# Reshaping a minibinder against Paramecium cysteine dioxygenase

The binder covers a patch of Paramecium cysteine dioxygenase where strands bearing mostly nonpolar side chains meet loops of mixed aromatic, polar and charged character. The structures and binding effects described here are computed, with none measured at the bench.

Target sequence: MHKLLKEVVKVYTQFQKLGPTYLDTFDNRAITEATFEAVKTKQLQEYIRKEFKPIGDVSMLPIHLEPEHRFTIAMFALRPGVRMPLHDHPNMFVLSHVMNGLGERESWDVDSIDHHQQIEFRKNKGDSRILKAIQHPKLQLKEGDNCYTTPNKCNLHKFSNIHESELFIFLDVILPHYNGVDRVINFYEPFSENQLELMGNPKTYQRHPIDVDDIREFIVQ

Starting binder, 63 residues: SSLKFEVDNPDSAIFILSPLGSFPPYFNGQKEEIKEYAKKVIEKHPDNEIIQRLAKEILEELE

This is the structural model for those sequences.
Amino acid sequence: MHKLLKEVVKVYTQFQKLGPTYLDTFDNRAITEATFEAVKTKQLQEYIRKEFKPIGDVSMLPIHLEPEHRFTIAMFALRPGVRMPLHDHPNMFVLSHVMNGLGERESWDVDSIDHHQQIEFRKNKGDSRILKAIQHPKLQLKEGDNCYTTPNKCNLHKFSNIHESELFIFLDVILPHYNGVDRVINFYEPFSENQLELMGNPKTYQRHPIDVDDIREFIVQ
Amino acid sequence: SSLKFEVDNPDSAIFILSPLGSFPPYFNGQKEEIKEYAKKVIEKHPDNEIIQRLAKEILEELE
């Protein structure tokens, strides 16, 4: 964990100096290697065993919050068959490290002009609109695998648990974190082969949740 | 201190609230924990407009 925090702070310092475009080009191997080492530590494994109780469709466990709160490390677990909504990380870098199970990442790029419009769109809570997007090849992910997003590459993504019976568990290194101002999450739905619908009302998008009773019955089994 | 649900630090609260506010239906197994957390940070940070908005949106979605 200490090595990972040190590497993330180095990247954050350069981000502060150079801005979000630095996150598109920096060498992330040091963070990736430090993440792989951190997830093997007895300290983290013991913390996870004590604190992580993945009983819903998606569960989250915060792992580390910086005193200055410029980045975050959190764990997520998805139940079998669960698909997270397609969302973005505006002006952010996210490394995802798979700790358990079998998952799939679908990801898209939007034009840099459309990316700027997304940021202003969220601030103004505009109507839904159709955006041109380029889909990347789907990634099948298993324990030990990594993937990442940058401000301009794979920034729109979704994770799905494609296993019949195991949890899909991954650790995210999020740099910098959402701030509710210029780093605000947006949601999307596929519209056509090369187009996405940017959802105008997040509450409308979230109004059809998976039934709580079905979720609990599945976990017990 | 626990890293699970930080209440006192406003930047930590914004980080925790952001994904919770974005995915509340998907966090069904943590519904009561999320509601209690949102109420605590509303009380702790009365003058923080971002926390107030995010936490109140979560409470609305979970009702």

At the outset, the binder's first helix makes most of the contact. Each round is compared with the working design, the best sequence up to that point.

## 1. S22G

Logged S22G. Predicted affinity for the target: improved. In the first helix, binder S22 rests against target I185 and F187, whereas glycine only grazes target F187 and P202. Binder F23 also loses touch with target I185. These thinner contacts do not explain the gain, though the serine hydroxyl may have been poorly suited to its nonpolar neighbors. S22G is carried forward.

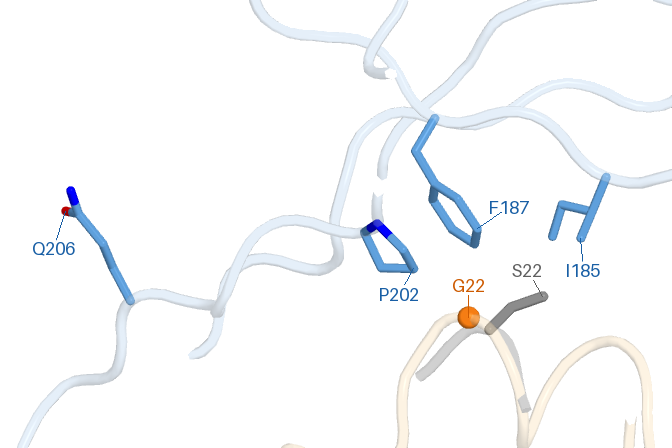
S22G near target I185, F187 and P202, with the old side chain gray, the new residue orange and target residues blue. Dashes in these pictures mark polar contacts in a single prediction; some don't hold up in repeat predictions, and the text doesn't count them.

## 2. F15Y, N28Q and I50L

Incorporating F15Y, N28Q and I50L is predicted to reduce affinity. In the working design, F15 on the first helix lies against target T72, I174 and H177, loop residue N28 hydrogen-bonds to target D57, and I50 on the third helix meets target G180. The variant cannot be placed reliably, so its contacts are unknown. A buried hydroxyl or an overlong amide could be costly, but no substitution is isolated, and none is kept.

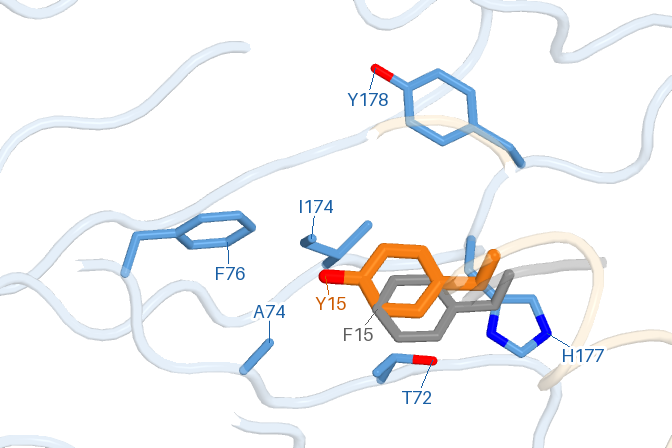
F15Y with target T72, I174, H177 and Y178.

## 3. D11G

Re: D11G, the binder is expected to hold the target more loosely. Binder D11, near the start of the first helix, leans on target H69. Glycine removes that side chain and frees the backbone, but without a trustworthy model of the new complex, the cause of the decline stays open. The working design keeps D11.

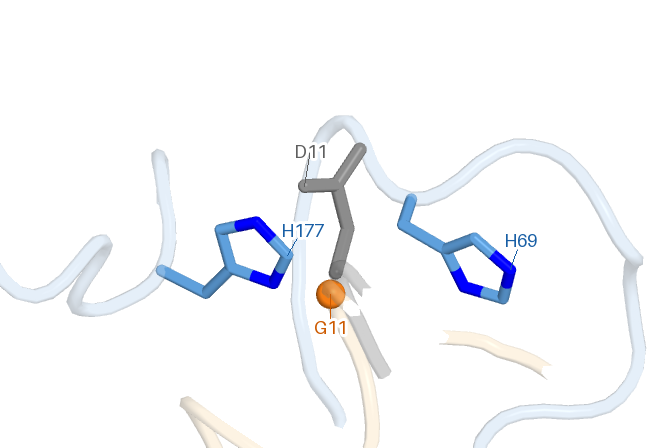
D11G laid onto the earlier design's pose, beside target H69 and H177.

## 4. S18N, F27I and N28G

The variant with S18N, F27I and N28G is modelled to associate less readily than the working design. Beforehand, binder S18 touches target Y178, binder F27 covers target V58, S59 and M60, and binder N28 hydrogen-bonds to both backbone and side chain of target D57. The new binding geometry is uncertain. Losing the ring over the strand or the amide beside it plausibly hurts, though the effects cannot be separated. All three are dropped.

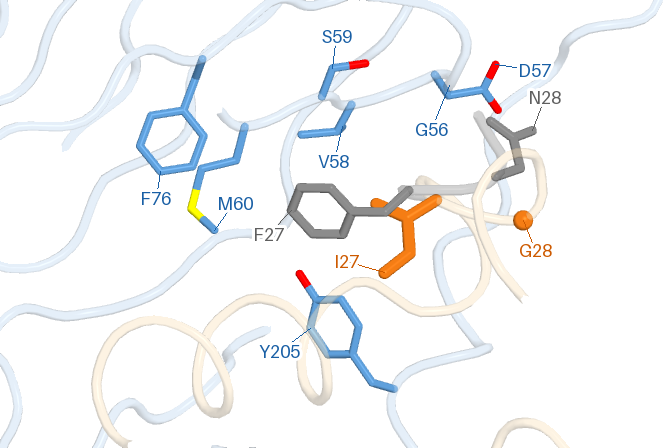
F27I and N28G with target D57, V58, S59 and M60.

## 5. P19I

Predicted affinity after P19I stands far above that of the working design. In the middle of the first helix, binder P19 reaches only target M60, while isoleucine also reaches target F76 and Y178. The binder shifts, bringing its F23, N28 and I50 against target I185, D57 and V181, respectively. Binder L20 leaves target M60, and binder Q30 loses its hydrogen bond to that residue's backbone.

The branched hydrocarbon probably fills this nonpolar site better, and replacing proline restores a backbone NH that may steady the helix. P19I joins S22G in the working design.

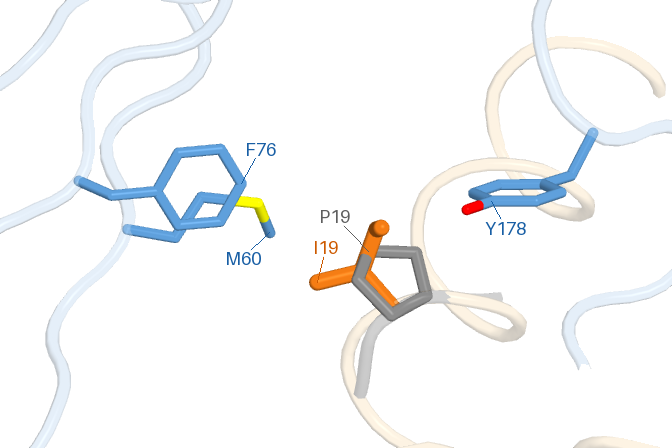
P19I with target M60, F76 and Y178.

## 6. I14Y, F15L and I19F

Taken together, I14Y, F15L and I19F place the binder far below the working design in predicted affinity. Binder I14 ordinarily touches target N179, while binder F15 and I19 occupy adjoining sites that share target Y178. No dependable arrangement emerges for the variant. Shrinking one central side chain while enlarging its neighbors may spoil the fit, but the blame cannot be assigned. The set is discarded.

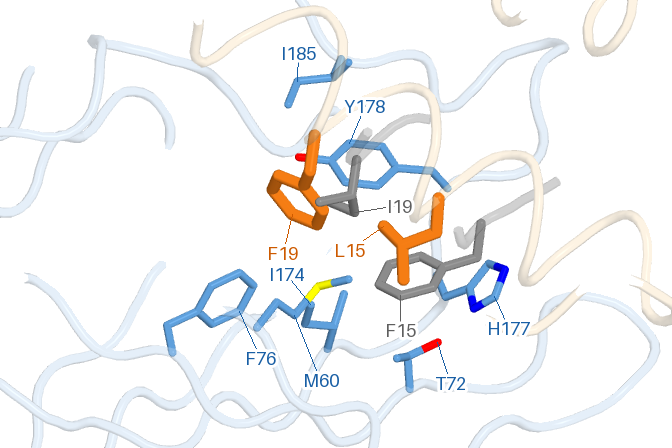
F15L and I19F with target M60, T72, F76, I174 and Y178.

## 7. Y26V

Logged Y26V. Computed affinity: roughly maintained. Late in the first helix, binder Y26 contacts target V58, V82 and P85 and hydrogen-bonds to the backbone of target R83, while its own backbone pairs with target D57 and V58. Valine retains only the packing and backbone bond with V58. Elsewhere, binder E6 gains target L65, and binder N28 loses its packing against target D57. The ring appears dispensable, but with no clear gain, Y26 stays.

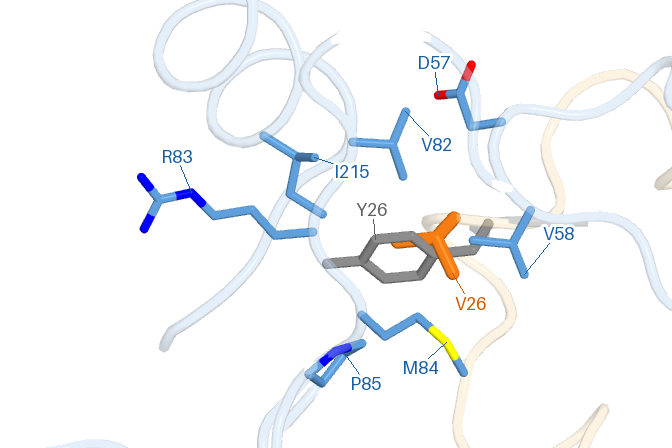
Y26V with target D57, V58, V82, R83 and P85.

## 8. E6L

Incorporating E6L is expected to reduce affinity. Binder E6, in the opening loop, only brushes target L65, whereas leucine settles against target P62 and L65. However, binder F5 comes away from target M60 and P62, and binder N28 fits less closely against target D57. The new hydrophobic contact may cost its neighbor a more useful one. E6 is retained.

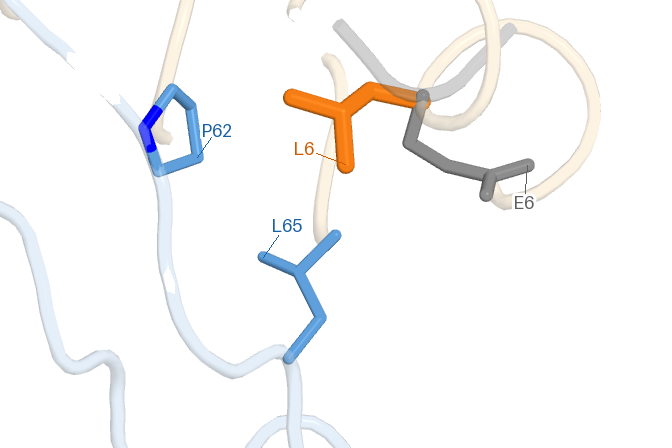
E6L with target P62 and L65.

## 9. F23E, Y26H and Q30V

Re: F23E, Y26H and Q30V, predicted binding is far looser. Binder F23, on the first helix, nestles among target M84, P85, H87, I185 and F187. Glutamate instead forms a salt bridge with target R207 as the binder moves. Binder H26 keeps only target P85, and binder V30 meets target I55, where glutamine skimmed target V58 and S59. Vacating the aromatic site is a likely cost, although F23E is not tested alone. None is kept.

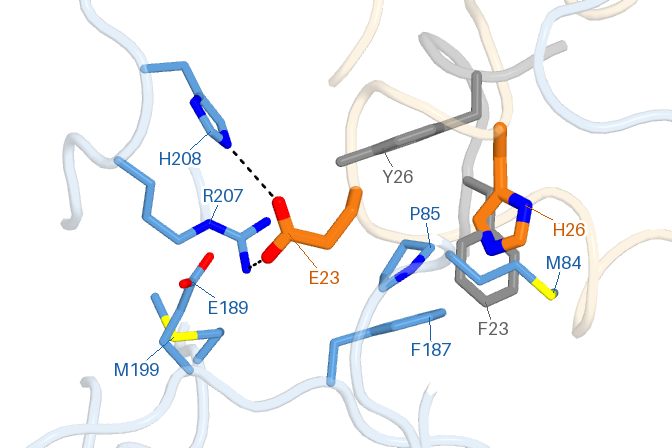
F23E and Y26H with target M84, P85, F187 and R207.

## 10. D11M, Y26D and N28H

With D11M, Y26D and N28H, the binder is predicted to associate less readily. Binder M11 rests on target H69, where aspartate only grazed target P67 and H177. Binder D26 holds none of tyrosine's contacts, and binder H28 trades the hydrogen bonds to target D57 for glancing contact with target I55 and G56. The binder repositions, and its F23 loses target I185. A weakened grip around target D57 and V58 may explain the combined result. The working design is unchanged.

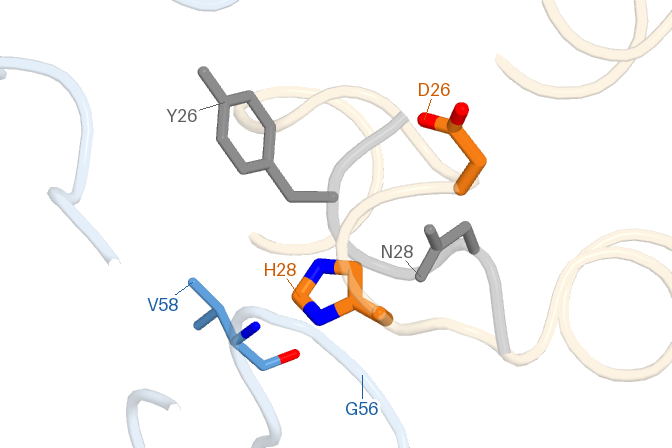
Y26D and N28H near target G56 and V58, with the old binder laid onto the new pose.

## 11. F27P

Modelled affinity after F27P stands below that of the working design. Binder F27 ends the first helix, lying across target V58 and S59, while proline touches target D57 instead. In the shifted complex, binder E6 and I16 reach target L65 and M60, respectively, and binder N28 loses packing against target D57. Proline probably covers the strand poorly and may distort the helix end. F27 stays.

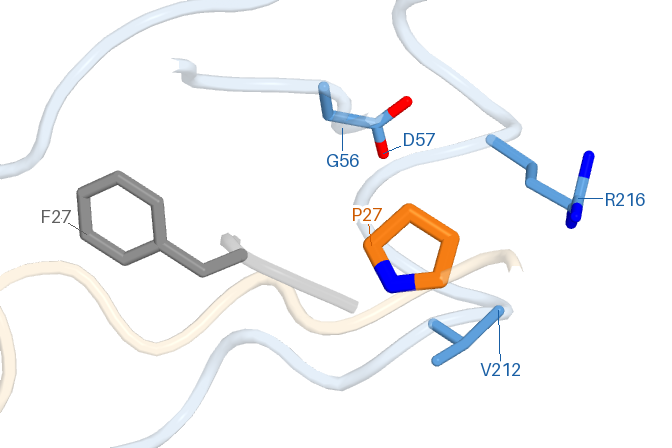
F27P near target G56 and D57, with the old binder laid onto the new pose.

## 12. L20H

The prediction for L20H places it below the working design. Binder L20, on the first helix, has no persistent target contact, but histidine reaches target M60. Binder F15 also gains M60, while binder F5 loses it. A polar ring may be a poor exchange for phenylalanine beside this methionine, echoing the loss of F5 contacts in round 8. L20 is retained.

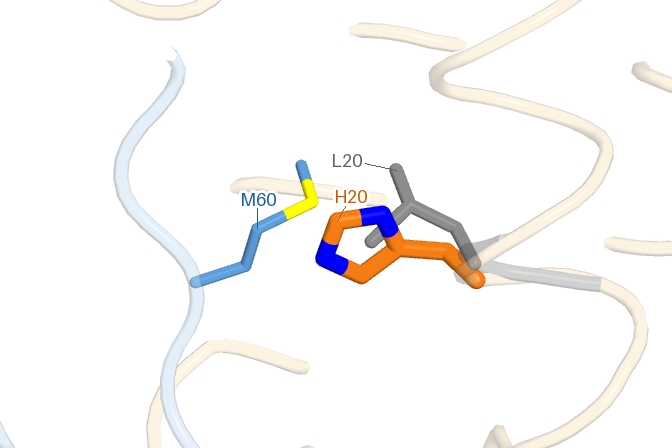
L20H beside target M60.

## 13. K4V, F15S and F27I

Logged K4V, F15S and F27I. Predicted affinity: much worse. Binder V4 finds target E51, where lysine had no lasting partner. Binder S15 hydrogen-bonds to target T72 and still touches target H177, but lacks phenylalanine's reach to target I174 and Y178. Binder I27 loses target S59 and scarcely meets target V58.

Binder I16 gains target L65, while binder N28 and I50 lose packing against target D57 and V181, respectively. Removing both rings probably outweighs the additions, though their shares are unknown. The set is dropped.

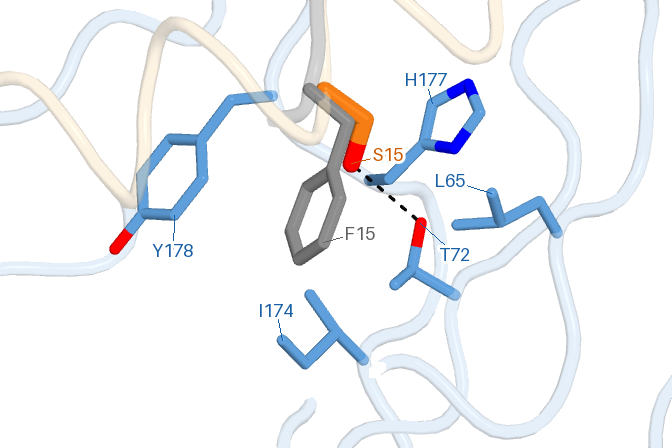
F15S with target T72, I174, H177 and Y178.

## 14. I19V

Incorporating I19V is predicted to leave affinity about the same. Binder V19, one carbon smaller, keeps target M60 and F76 but no longer reaches target Y178. This suggests that a branched nonpolar side chain against the first two supplies most of the benefit. The working design keeps I19.

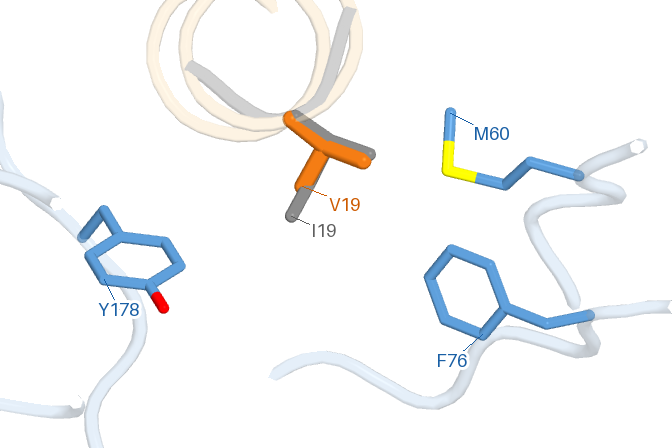
I19V with target M60, F76 and Y178.

## 15. Y26W

Re: Y26W, modelled binding is about as tight as the working design's. Binder W26 preserves the backbone bonds to target D57 and V58 and the packing against target V58 and P85, but gives up target V82 and R83. Valine, tyrosine and tryptophan fare alike, so their shared hold on target V58 may matter more than size. Y26 stays.

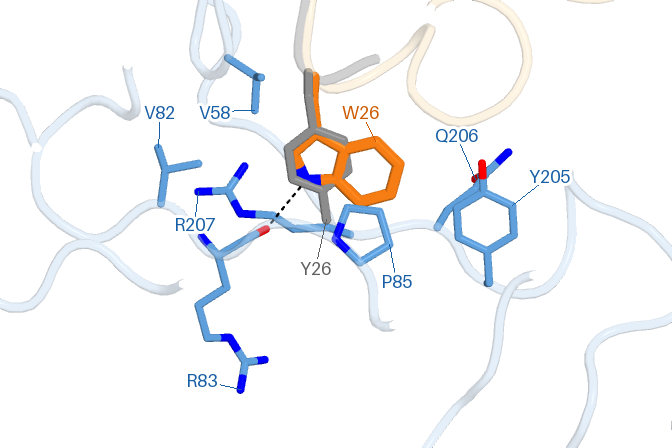
Y26W with target V58, V82, R83 and P85.

## 16. D8K, D11G and P24L

The variant with D8K, D11G and P24L is predicted to associate far more readily than the working design. Binder positions 8, in the opening loop, and 24, in the first helix, make no sustained target contact before or after. Where binder D11 skimmed target P67 and H177, the G11 backbone hydrogen-bonds to target H69. Binder N9 gains hydrogen bonds to target H69 and the backbone of target P67.

Glycine may allow a closer approach, and removing P24 may regularize the helix. Yet D11G alone fares worse in round 3, before P19I, so any benefit from it seems to depend on context. No single substitution earns the credit, and all three are kept.

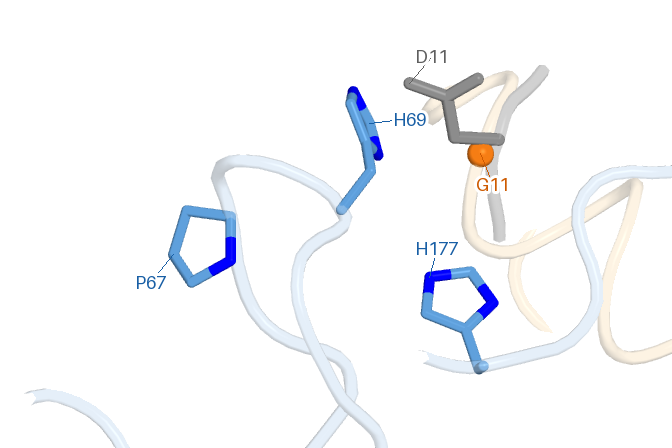
D11G with target P67, H69 and H177.

## What the target wants from a binder

The best design carries D8K, D11G, P19I, S22G and P24L. It has a confidently modelled interface and is predicted to bind far better than the starting binder.

Final sequence: SSLKFEVKNPGSAIFILSILGGFLPYFNGQKEEIKEYAKKVIEKHPDNEIIQRLAKEILEELE

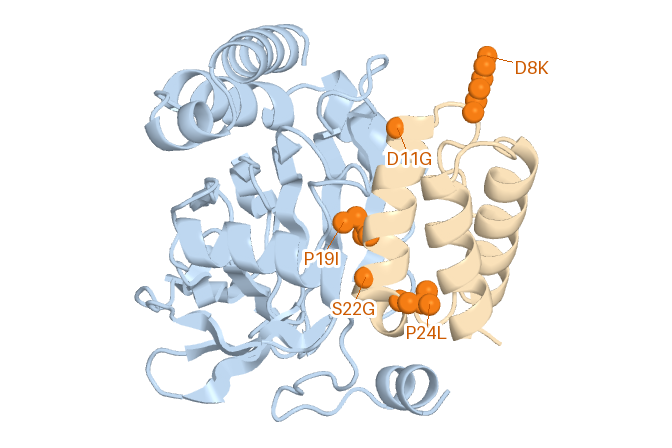
The final complex, with the target pale blue, the binder pale orange and side chains that differ from the start as orange spheres.

The predictions favor a nonpolar face along the binder's first helix. The clearest evidence is at position 19, where isoleucine or valine suits target M60 and F76. Phenylalanine appears preferred at binder position 15, against target T72, I174, H177 and Y178; at 23, among target M84, P85, H87, I185 and F187; and at 27, over target V58 to M60. Support for these rings comes mostly from combined substitutions.

Around that face, the favored designs hydrogen-bond to target H69 through binder N9 and the G11 backbone, and to target D57 through binder N28. Binder position 26 accepts valine, tyrosine or tryptophan, each pairing with the backbone of target V58. Glycine is favored over serine at binder position 22, whereas G11 is supported only alongside K8, I19 and L24.

The predictions disfavor proline at binder positions 19 and 27, combinations that put polar or charged residues in place of the interface rings, and new contacts that come at the expense of binder F5.